# Side-chain substitutions in a minibinder against protein phosphatase 2C

The target was a protein phosphatase 2C from Actinomycetaceae, possibly a single domain of the full protein. Its binding site lay across several strands, a neighboring helix and adjoining loops, and combined nonpolar side chains with charged ones. All structures and binding effects described here were computed, and none was measured experimentally.

Target sequence: MDSAIAEAVGPAGARLVIAHAARTDVGRRRVRNEDSWGAAFPAYFVADGMGGNDAGDIASRAVVDAVCGSLELGAFATPALLSEAVSRAAASVCALGAGHRAPGSTLTGVAFQEYRGKPCAAVFNIGDSRTYLLSEGSFEQISVDHSEVQELLDAGCVTDVEARALPRRNVITRALGAGMSGDVAADIFMVPVHCGDRWVICSDGLSGEVTDALIEMIVRHVTDREQATDELIAQALGAGGKDNVTVIIVDVVEASPEWGQPSSGDETVDNDATLSGPTHAGLPSVSAQEGPHAHGVEECHA

Starting design, a helical minibinder of 77 residues: MTAEELHERLDRLLEEGRFGIDVDVLSELVAELEEVAADLDPHDVEFMIMTYRSRMPPHDSPEIREIDERLARIEGR

A model of the two together, with the target as the first chain:
């Protein structure tokens, strides 16, 4: 279990206090964990690696390294930096090899940004890993899967029940690398950030085993974020654990100013309050603040 | 269109949701940005470009490609 709190104030006065919990598990069937993840303000994200001969863990690590290397730790992201992060991730994975068996990875997550002093989230997605949001009583998948099944669902050709039974239900249509063009683009979804928002960022080891209704029930009713993370992992393992499973829960503990307020452009905060400093004191879980987990990092905090 | 009016329009767009925008409305939004971009903070221009790109319809068409090229020119290409 990795968990921390971050506080940030943007140059235009947006303020966020973000707490996360992250856990990964190899699952019950796999011998290697090819998932990688990053969880340090401004970005919280999962990369699900694919490819033969352990190439998937190299690919997902390359994604995490590229994203983390492109953003400034403890500072709000910008559109330019996020676009660069995705481009560098794509280039890094494509450089690992070409052809049908080329290494590849998904990428899904959230990067916190500021717009005229108001806190925003950029959700970015390539592949079938997922980013969900519980906000203002509503639970939704914000990302849209890049999968053949998703294309059939969008076209009205199948129901959700039929989709889960299709032989090709696991076929992705877009990824970083995996023989795809280095020009592949992430989907971006821009949303306001509200105090009390809860993000769930996961690999398909969760969403392939656990229904969205059960995910929602857990994240809505289990207030403790480490306990909610552990419960989601336990449900995926209990349902079969066929794949690597990674879950990040991100709670927006404080967010100011509120959206819909007439105070846009009223940036009175000259706060030099540090980008640093998980103020972790008194929280239920203690973690050393670690960089993104990559393959070969023996982070056994479970 | 003033810079402030464009900011207010973006605020409403974000508050109303994240669904795709009709291509004609999107083209109008881009035209408004082209008109006032020189008067905006570069960071706000980048944010608007990212937001407009996030609202493009999923299908490929000459109109969508033209919008993307216009955004790229504002971006400084």
């Amino acid at each position: 279990m990795d968990s921390a709190i971050a506080e940030a104030v943007g140059p235009a006065g947006a303020r966020l206090v973000i707490a996360h919990a992250a856990r990964t598990d190899v699952g019950r069937r796999r011998v290697r964990n090819e998932d990688s993840w990053g969880a340090a303000f401004p970005a919280y994200f999962v990369a699900d690696g694919m490819g033969g001969n352990d190439a998937g863990d190299i690919a997902s690590r390359a994604v995490v390294d590229a994203v983390c290397g492109s953003l400034e730790l403890g500072a709000f992201a910008t559109p330019a930096l996020l676009s660069e992060a995705v481009s560098r991730a794509a280039a890094s994975v494509c450089a690992l090899g070409a052809g049908h068996r080329a290494p590849g990875s998904t990428l899904t997550g959230v990067a916190f940004q500021e717009y005229r002093g108001k806190p925003c989230a950029a959700v970015f997605n390539i592949g079938d890993s997922r980013t969900y949001l519980l906000s203002e009583g509503s639970f939704e998948q914000i990302s849209v899967d890049h999968s053949e099944v998703q294309e059939l669902l969008d076209a009205g050709c199948v129901t959700d029940v039929e989709a889960r039974a299709l032989p090709r239900r696991n076929v992705i249509t877009r990824a970083l690398g995996a023989g795809m063009s280095g020009d592949v683009a992430a989907d971006i979804f821009m949303v306001p950030v509200h105090c009390g928002d809860r993000w769930v960022i996961c690999s398909d080891g969760l969403s392939g085993e656990v229904t969205d209704a059960l995910i929602e029930m857990i994240v809505r009713h289990v207030t403790d974020r480490e306990q909610a993370t552990d419960e989601l992992i336990a449900q995926a393992l209990g349902a079969g654990g066929k794949d690597n499973v990674t879950v990040i829960i991100v709670d927006v503990v404080e967010a100011s100013p509120e959206w819909g307020q007439p105070s846009s452009g009223d940036e009175t905060v000259d706060n030099d309050a540090t980008l640093s400093g998980p103020t972790h004191a008194g929280l239920p879980s203690v973690s050393a603040q670690e960089g993104p987990h990559a393959h070969g990092v023996e982070e056994c905090h479970a | 269109m003033t810079a402030e009016e464009l900011h207010e329009r973006l605020d409403r767009l974000l508050e109303e949701g994240r669904f795709g925008i009709d291509v004609d409305v999107l083209s109008e939004l881009v035209a408004e940005l082209e008109e006032v971009a020189a008067d905006l903070d570069p960071h706000d221009v980048e944010f608007m470009i990212m937001t407009y790109r996030s609202r493009m319809p999923p299908h490929d068409s000459p109109e969508i490609r033209e919008i993307d090229e216009r955004l790229a020119r504002i971006e400084g290409r």

In the starting model, Phe47 and Met50 of the binder's third helix lay against a largely hydrophobic target surface formed by Pro79, Leu82, Tyr115, Cys120, Ile188 and Met190. From the first helix, His7 and Leu10 met target Tyr115, while Leu14 and Glu15 met target Trp259. Binder Glu4, Asp11 and Arg18 formed salt bridges with target Arg116, Lys118 and Glu140, respectively. Each round introduced substitutions into the best design so far, the incumbent, and was judged against it.

## Round 1: F47V

F47V was disfavored by the calculation. Binder Phe47 had packed against target Pro79, Tyr115, Cys120 and Met190, whereas valine reached only Pro79 and Tyr115. The pose shifted, and binder Arg55 gained a hydrogen bond to the backbone of target Met190. The short, branched side chain probably left part of the hydrophobic surface uncovered. The starting design remained the incumbent.

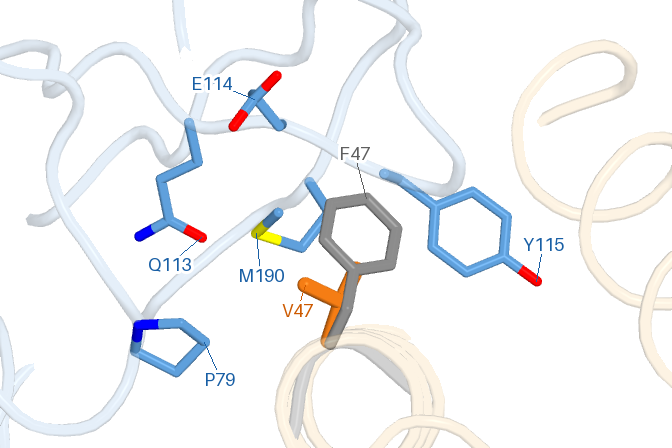
F47V near target Pro79, Tyr115 and Met190, with the old binder laid onto the new pose; the old side chain is gray, the new one orange and the target residues blue. In every panel, a dashed line is a polar contact in that particular model; the description keeps to bonds found in a majority of the models.

## Round 2: R18S

Predicted affinity was higher with R18S. In the loop after the binder's first helix, Arg18 had paired with target Glu140 and rested on Ile142 and Val191; serine merely grazed target Pro284. The binder repositioned, and its Arg55 hydrogen-bonded to the backbone of target Met190. The lost contacts do not explain the gain, although a long, flexible, charged side chain may have cost more to immobilize and desolvate than its salt bridge returned. R18S was carried forward.

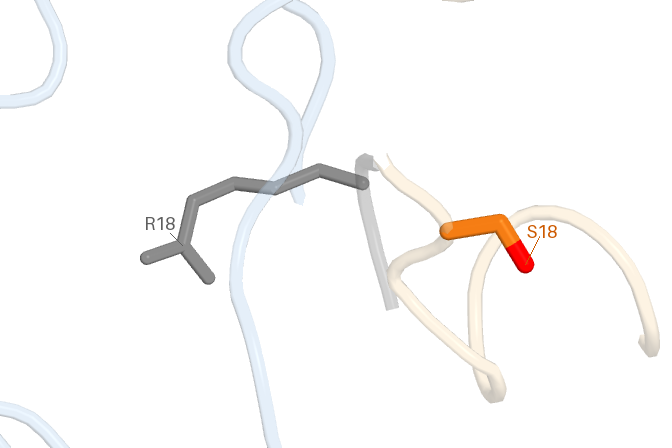
R18S, with the old binder laid onto the new pose and no target residue close enough to be drawn.

## Round 3: F47Y

F47Y was predicted to impair binding severely. Phe47 had sat among target Pro79, Tyr115, Cys120 and Met190, but the tyrosine variant could not be placed with confidence, so its contacts were unknown. Tyrosine differs only by a hydroxyl group, which suggests that this environment lacked either room or a hydrogen-bonding partner for it. Phenylalanine was retained.

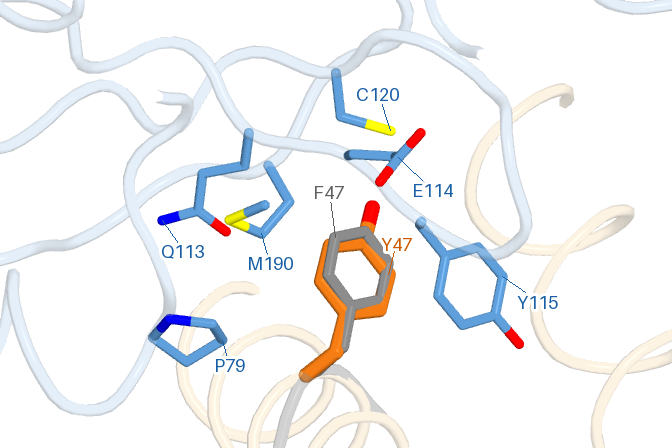
F47Y with target Pro79, Tyr115, Cys120 and Met190.

## Round 4: R53V

With R53V, predicted affinity was lower. Neither arginine nor valine at this third-helix position touched the target consistently, so the contacts offer no explanation, although the pose moved. Valine is a poorer helix former than arginine and may have unsettled the helix bearing Phe47 and Met50. The substitution was discarded.

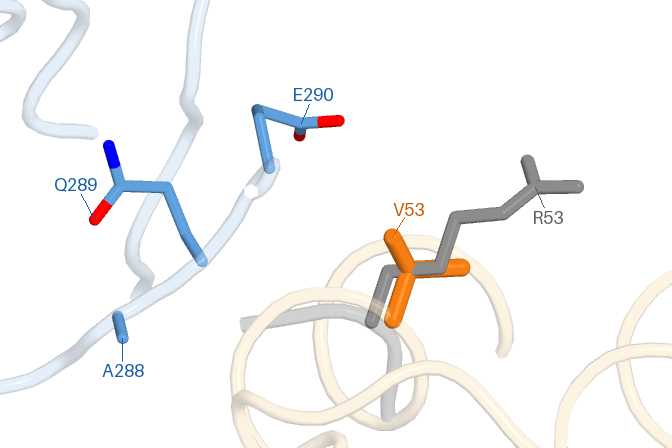
R53V with target Ala288, Gln289 and Glu290.

## Round 5: I49R

The calculation disfavored I49R. Position 49, also in the binder's third helix, had no persistent target contact before or after. In the altered pose, binder His43 gained packing on target Thr78, while binder Asp44 left target Tyr115. Any effect of the added charge was presumably indirect, and Ile49 was kept.

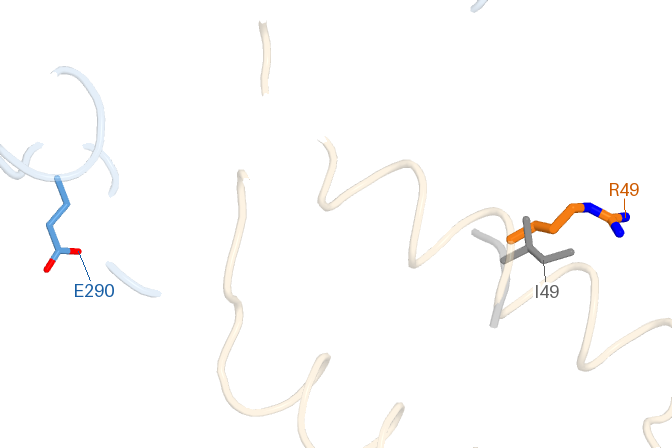
I49R with target Glu290.

## Round 6: D11R

D11R was predicted to impair binding. Asp11, in the binder's first helix, had formed a salt bridge with target Lys118; arginine lay against target Trp259 instead. The pose changed, and binder Asp44 lost its packing on target Tyr115. Replacing an attractive charge pair with like charges probably outweighed the new contact with the aromatic ring. The incumbent was unchanged.

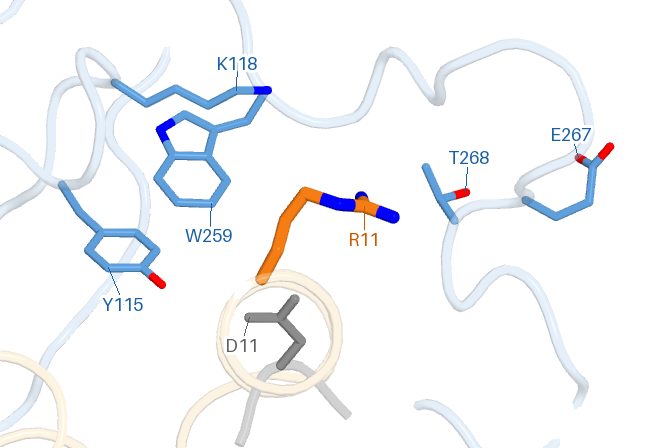
D11R with target Tyr115, Lys118 and Trp259.

## Round 7: F19V/R55K

F19V/R55K left predicted affinity about the same. Binder Phe19, a loop residue, had only brushed target Glu140 and Val286, and valine made no lasting contact. Lys55 lacked the hydrogen bond that Arg55 had donated to the backbone of target Met190, while binder His43 settled on target Thr78 as the pose shifted. The lost interactions may have been minor, or opposing effects may have canceled. Neither substitution was adopted.

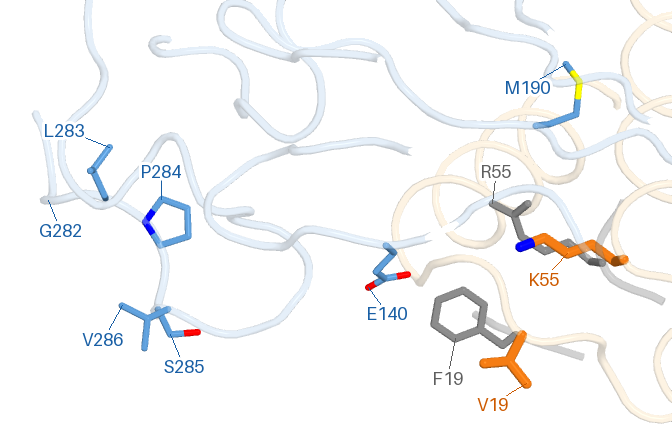
F19V/R55K with target Glu140, Met190, Pro284 and Val286.

## Round 8: M56D

Predicted affinity was lower for M56D. This position, in the loop after the binder's third helix, did not engage the target steadily as either methionine or aspartate. The pose nevertheless changed, breaking the hydrogen bond between binder Arg55 and the backbone of target Met190. The new carboxylate may have disturbed the loop, but the contacts did not establish a cause. Met56 stayed.

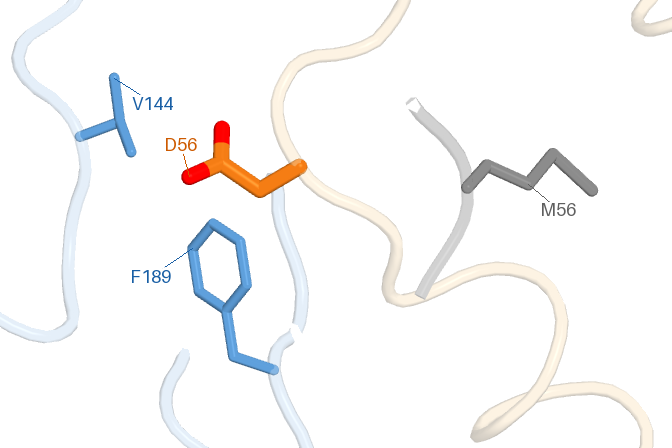
M56D near target Val144 and Phe189, with the old binder laid onto the new pose.

## Round 9: R55K/E75F

R55K/E75F was disfavored by the calculation. Lys55 made only a glancing contact with target Met190, replacing the backbone hydrogen bond of Arg55, and position 75 in the binder's fourth helix remained without a stable target contact. Binder Asp44 parted from target Tyr115 in the shifted pose. Because R55K had also appeared in the neutral pair of round 7, E75F may have contributed to the decline, but neither was tested alone. Both were dropped.

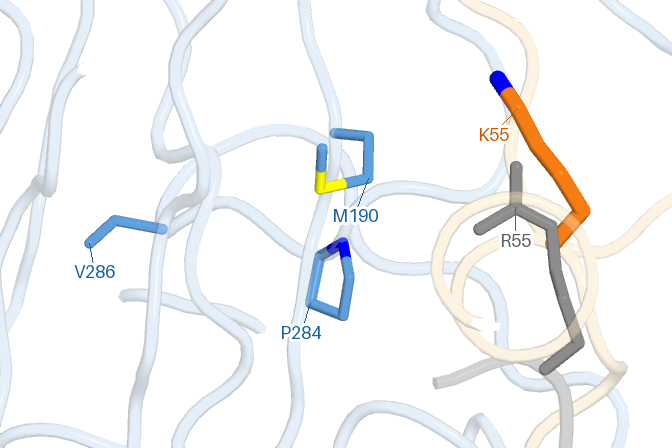
R55K with target Met190, Pro284 and Val286.

## Round 10: S18Y

S18Y was predicted to improve binding. Whereas binder Ser18 had scarcely reached target Pro284, tyrosine packed against Ile142, Phe189 and Val191. The pose adjusted, and binder Arg55 lost its hydrogen bond to the backbone of target Met190, so that bond was apparently dispensable. An uncharged ring probably suited this nonpolar patch, covering more than serine could without the flexibility and charge of the original arginine. This variant became the incumbent.

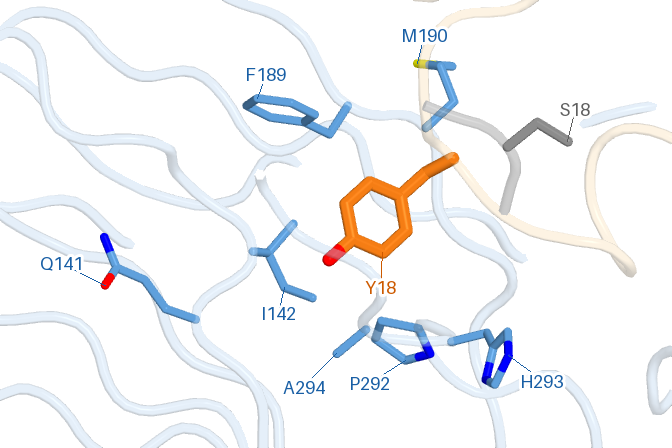
S18Y with target Ile142, Phe189 and Met190, the old binder laid onto the new pose.

## Round 11: F19I/H43Y

The calculation favored F19I/H43Y. Binder position 19 had no consistent target contact with either side chain. In the third helix, His43 had also lacked one, but Tyr43 packed on target Thr78 and Pro79 and hydrogen-bonded to the backbone of Glu114. A larger ring with a polar tip plausibly extended the interface, although the gain can be assigned only to the pair. Both substitutions were carried forward.

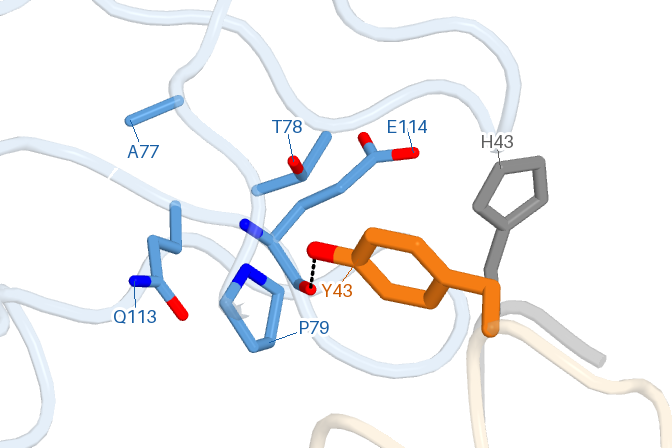
H43Y with target Thr78, Pro79 and Glu114.

## Round 12: Y18N/F47H

Predicted affinity was much lower with Y18N/F47H. In the incumbent, Tyr18 covered target Ile142, Phe189 and Val191 and now also hydrogen-bonded to Glu140, while Phe47 lay against Pro79, Tyr115, Cys120 and Met190. The variant yielded no reliable pose. Smaller, more polar side chains probably suited these hydrophobic surfaces poorly, though their separate effects were unresolved. The pair was rejected.

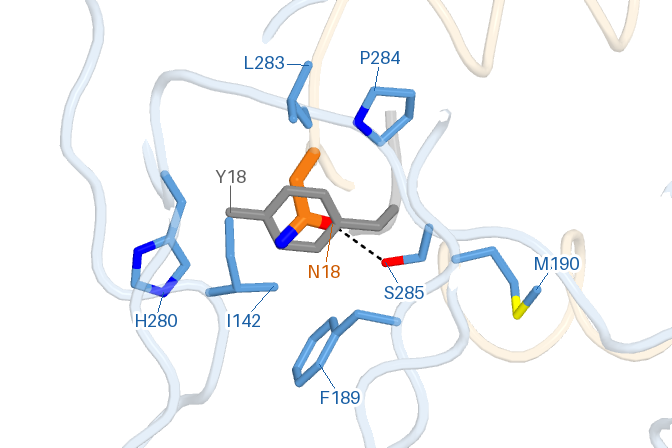
Y18N with target Ile142, Phe189 and Met190.

## Round 13: L14W

L14W was strongly disfavored by the calculation. Binder Leu14 had packed on target Met190 and Trp259, and tryptophan additionally reached Cys120, Val191 and Pro192. As the pose shifted, however, the salt bridge from binder Asp11 to target Lys118 broke, and binder Glu15 lost both its packing on Trp259 and its hydrogen bond to the Gly260 backbone. Glu15 instead rested on Gly260, and binder Ser54 on target Phe189 and Met190. The bulky indole appears to have gained contacts at the price of displacing the first helix. Leucine was retained.

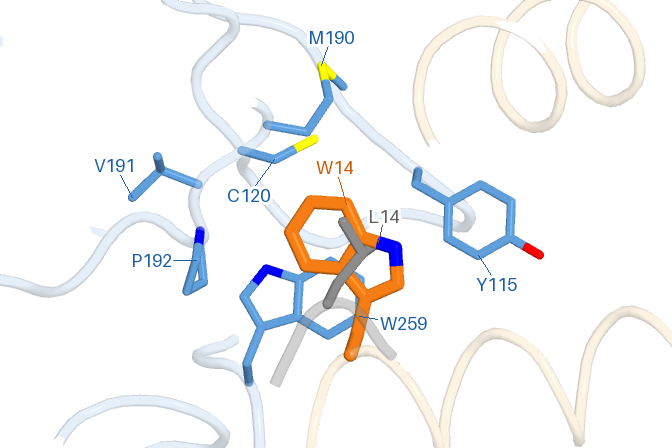
L14W with target Cys120, Met190, Val191, Pro192 and Trp259.

## Round 14: E16D/F47I

E16D/F47I was predicted to impair binding substantially. In the binder's first helix, Glu16 had made no sustained contact, and aspartate only skimmed target Pro262. Ile47 preserved the packing of Phe47 on target Pro79, Tyr115 and Met190 but missed Cys120. The pose moved, separating binder Tyr18, Met50 and Ser54 from target Phe189, Leu82 and Ile188, respectively. Ser54 instead met Phe189 and hydrogen-bonded to the Met190 backbone, and binder Glu15 packed on target Gly260. Poorer filling at position 47 would agree with round 1, but a contribution from E16D could not be excluded. The incumbent stood.

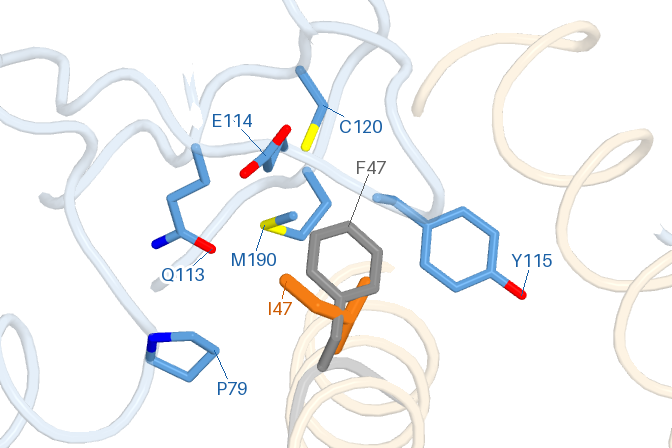
F47I with target Pro79, Tyr115, Cys120 and Met190.

## The resulting design and the preferences of the target

The best design arose in round 11 and differed from the start by R18Y/F19I/H43Y. Its predicted affinity was much higher than that of the starting design, and its interface was modeled with confidence.

Final sequence: MTAEELHERLDRLLEEGYIGIDVDVLSELVAELEEVAADLDPYDVEFMIMTYRSRMPPHDSPEIREIDERLARIEGR

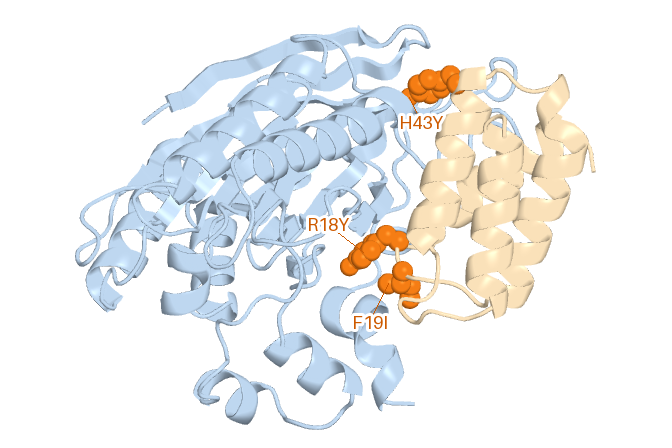
The whole final complex, with the target pale blue, the binder pale orange and the side chains that differ from the start as orange spheres.

The predictions favored a hydrophobic center of closely fitting side chains. Phenylalanine was preferred at binder position 47, against target Pro79, Tyr115, Cys120 and Met190, and leucine over tryptophan at position 14, against Met190 and Trp259. Around this center, they favored tyrosine at position 18, over target Ile142, Phe189 and Val191, and aspartate at position 11, opposite Lys118. Tyr43, reaching target Thr78, Pro79 and the Glu114 backbone, was favored in combination with Ile19. Binder Glu4, His7, Leu10, Glu15, Glu46, Met50 and Ser54 completed the modeled interface but were never varied.

The calculations argued against smaller or more polar side chains at position 47, added bulk at position 14 and a positive charge at position 11. They also disfavored the substitutions tried at positions 49, 53 and 56, despite the absence of steady target contacts there. On this surface, added contacts appeared most useful when they extended the edge of the interface without disturbing the fit at its center.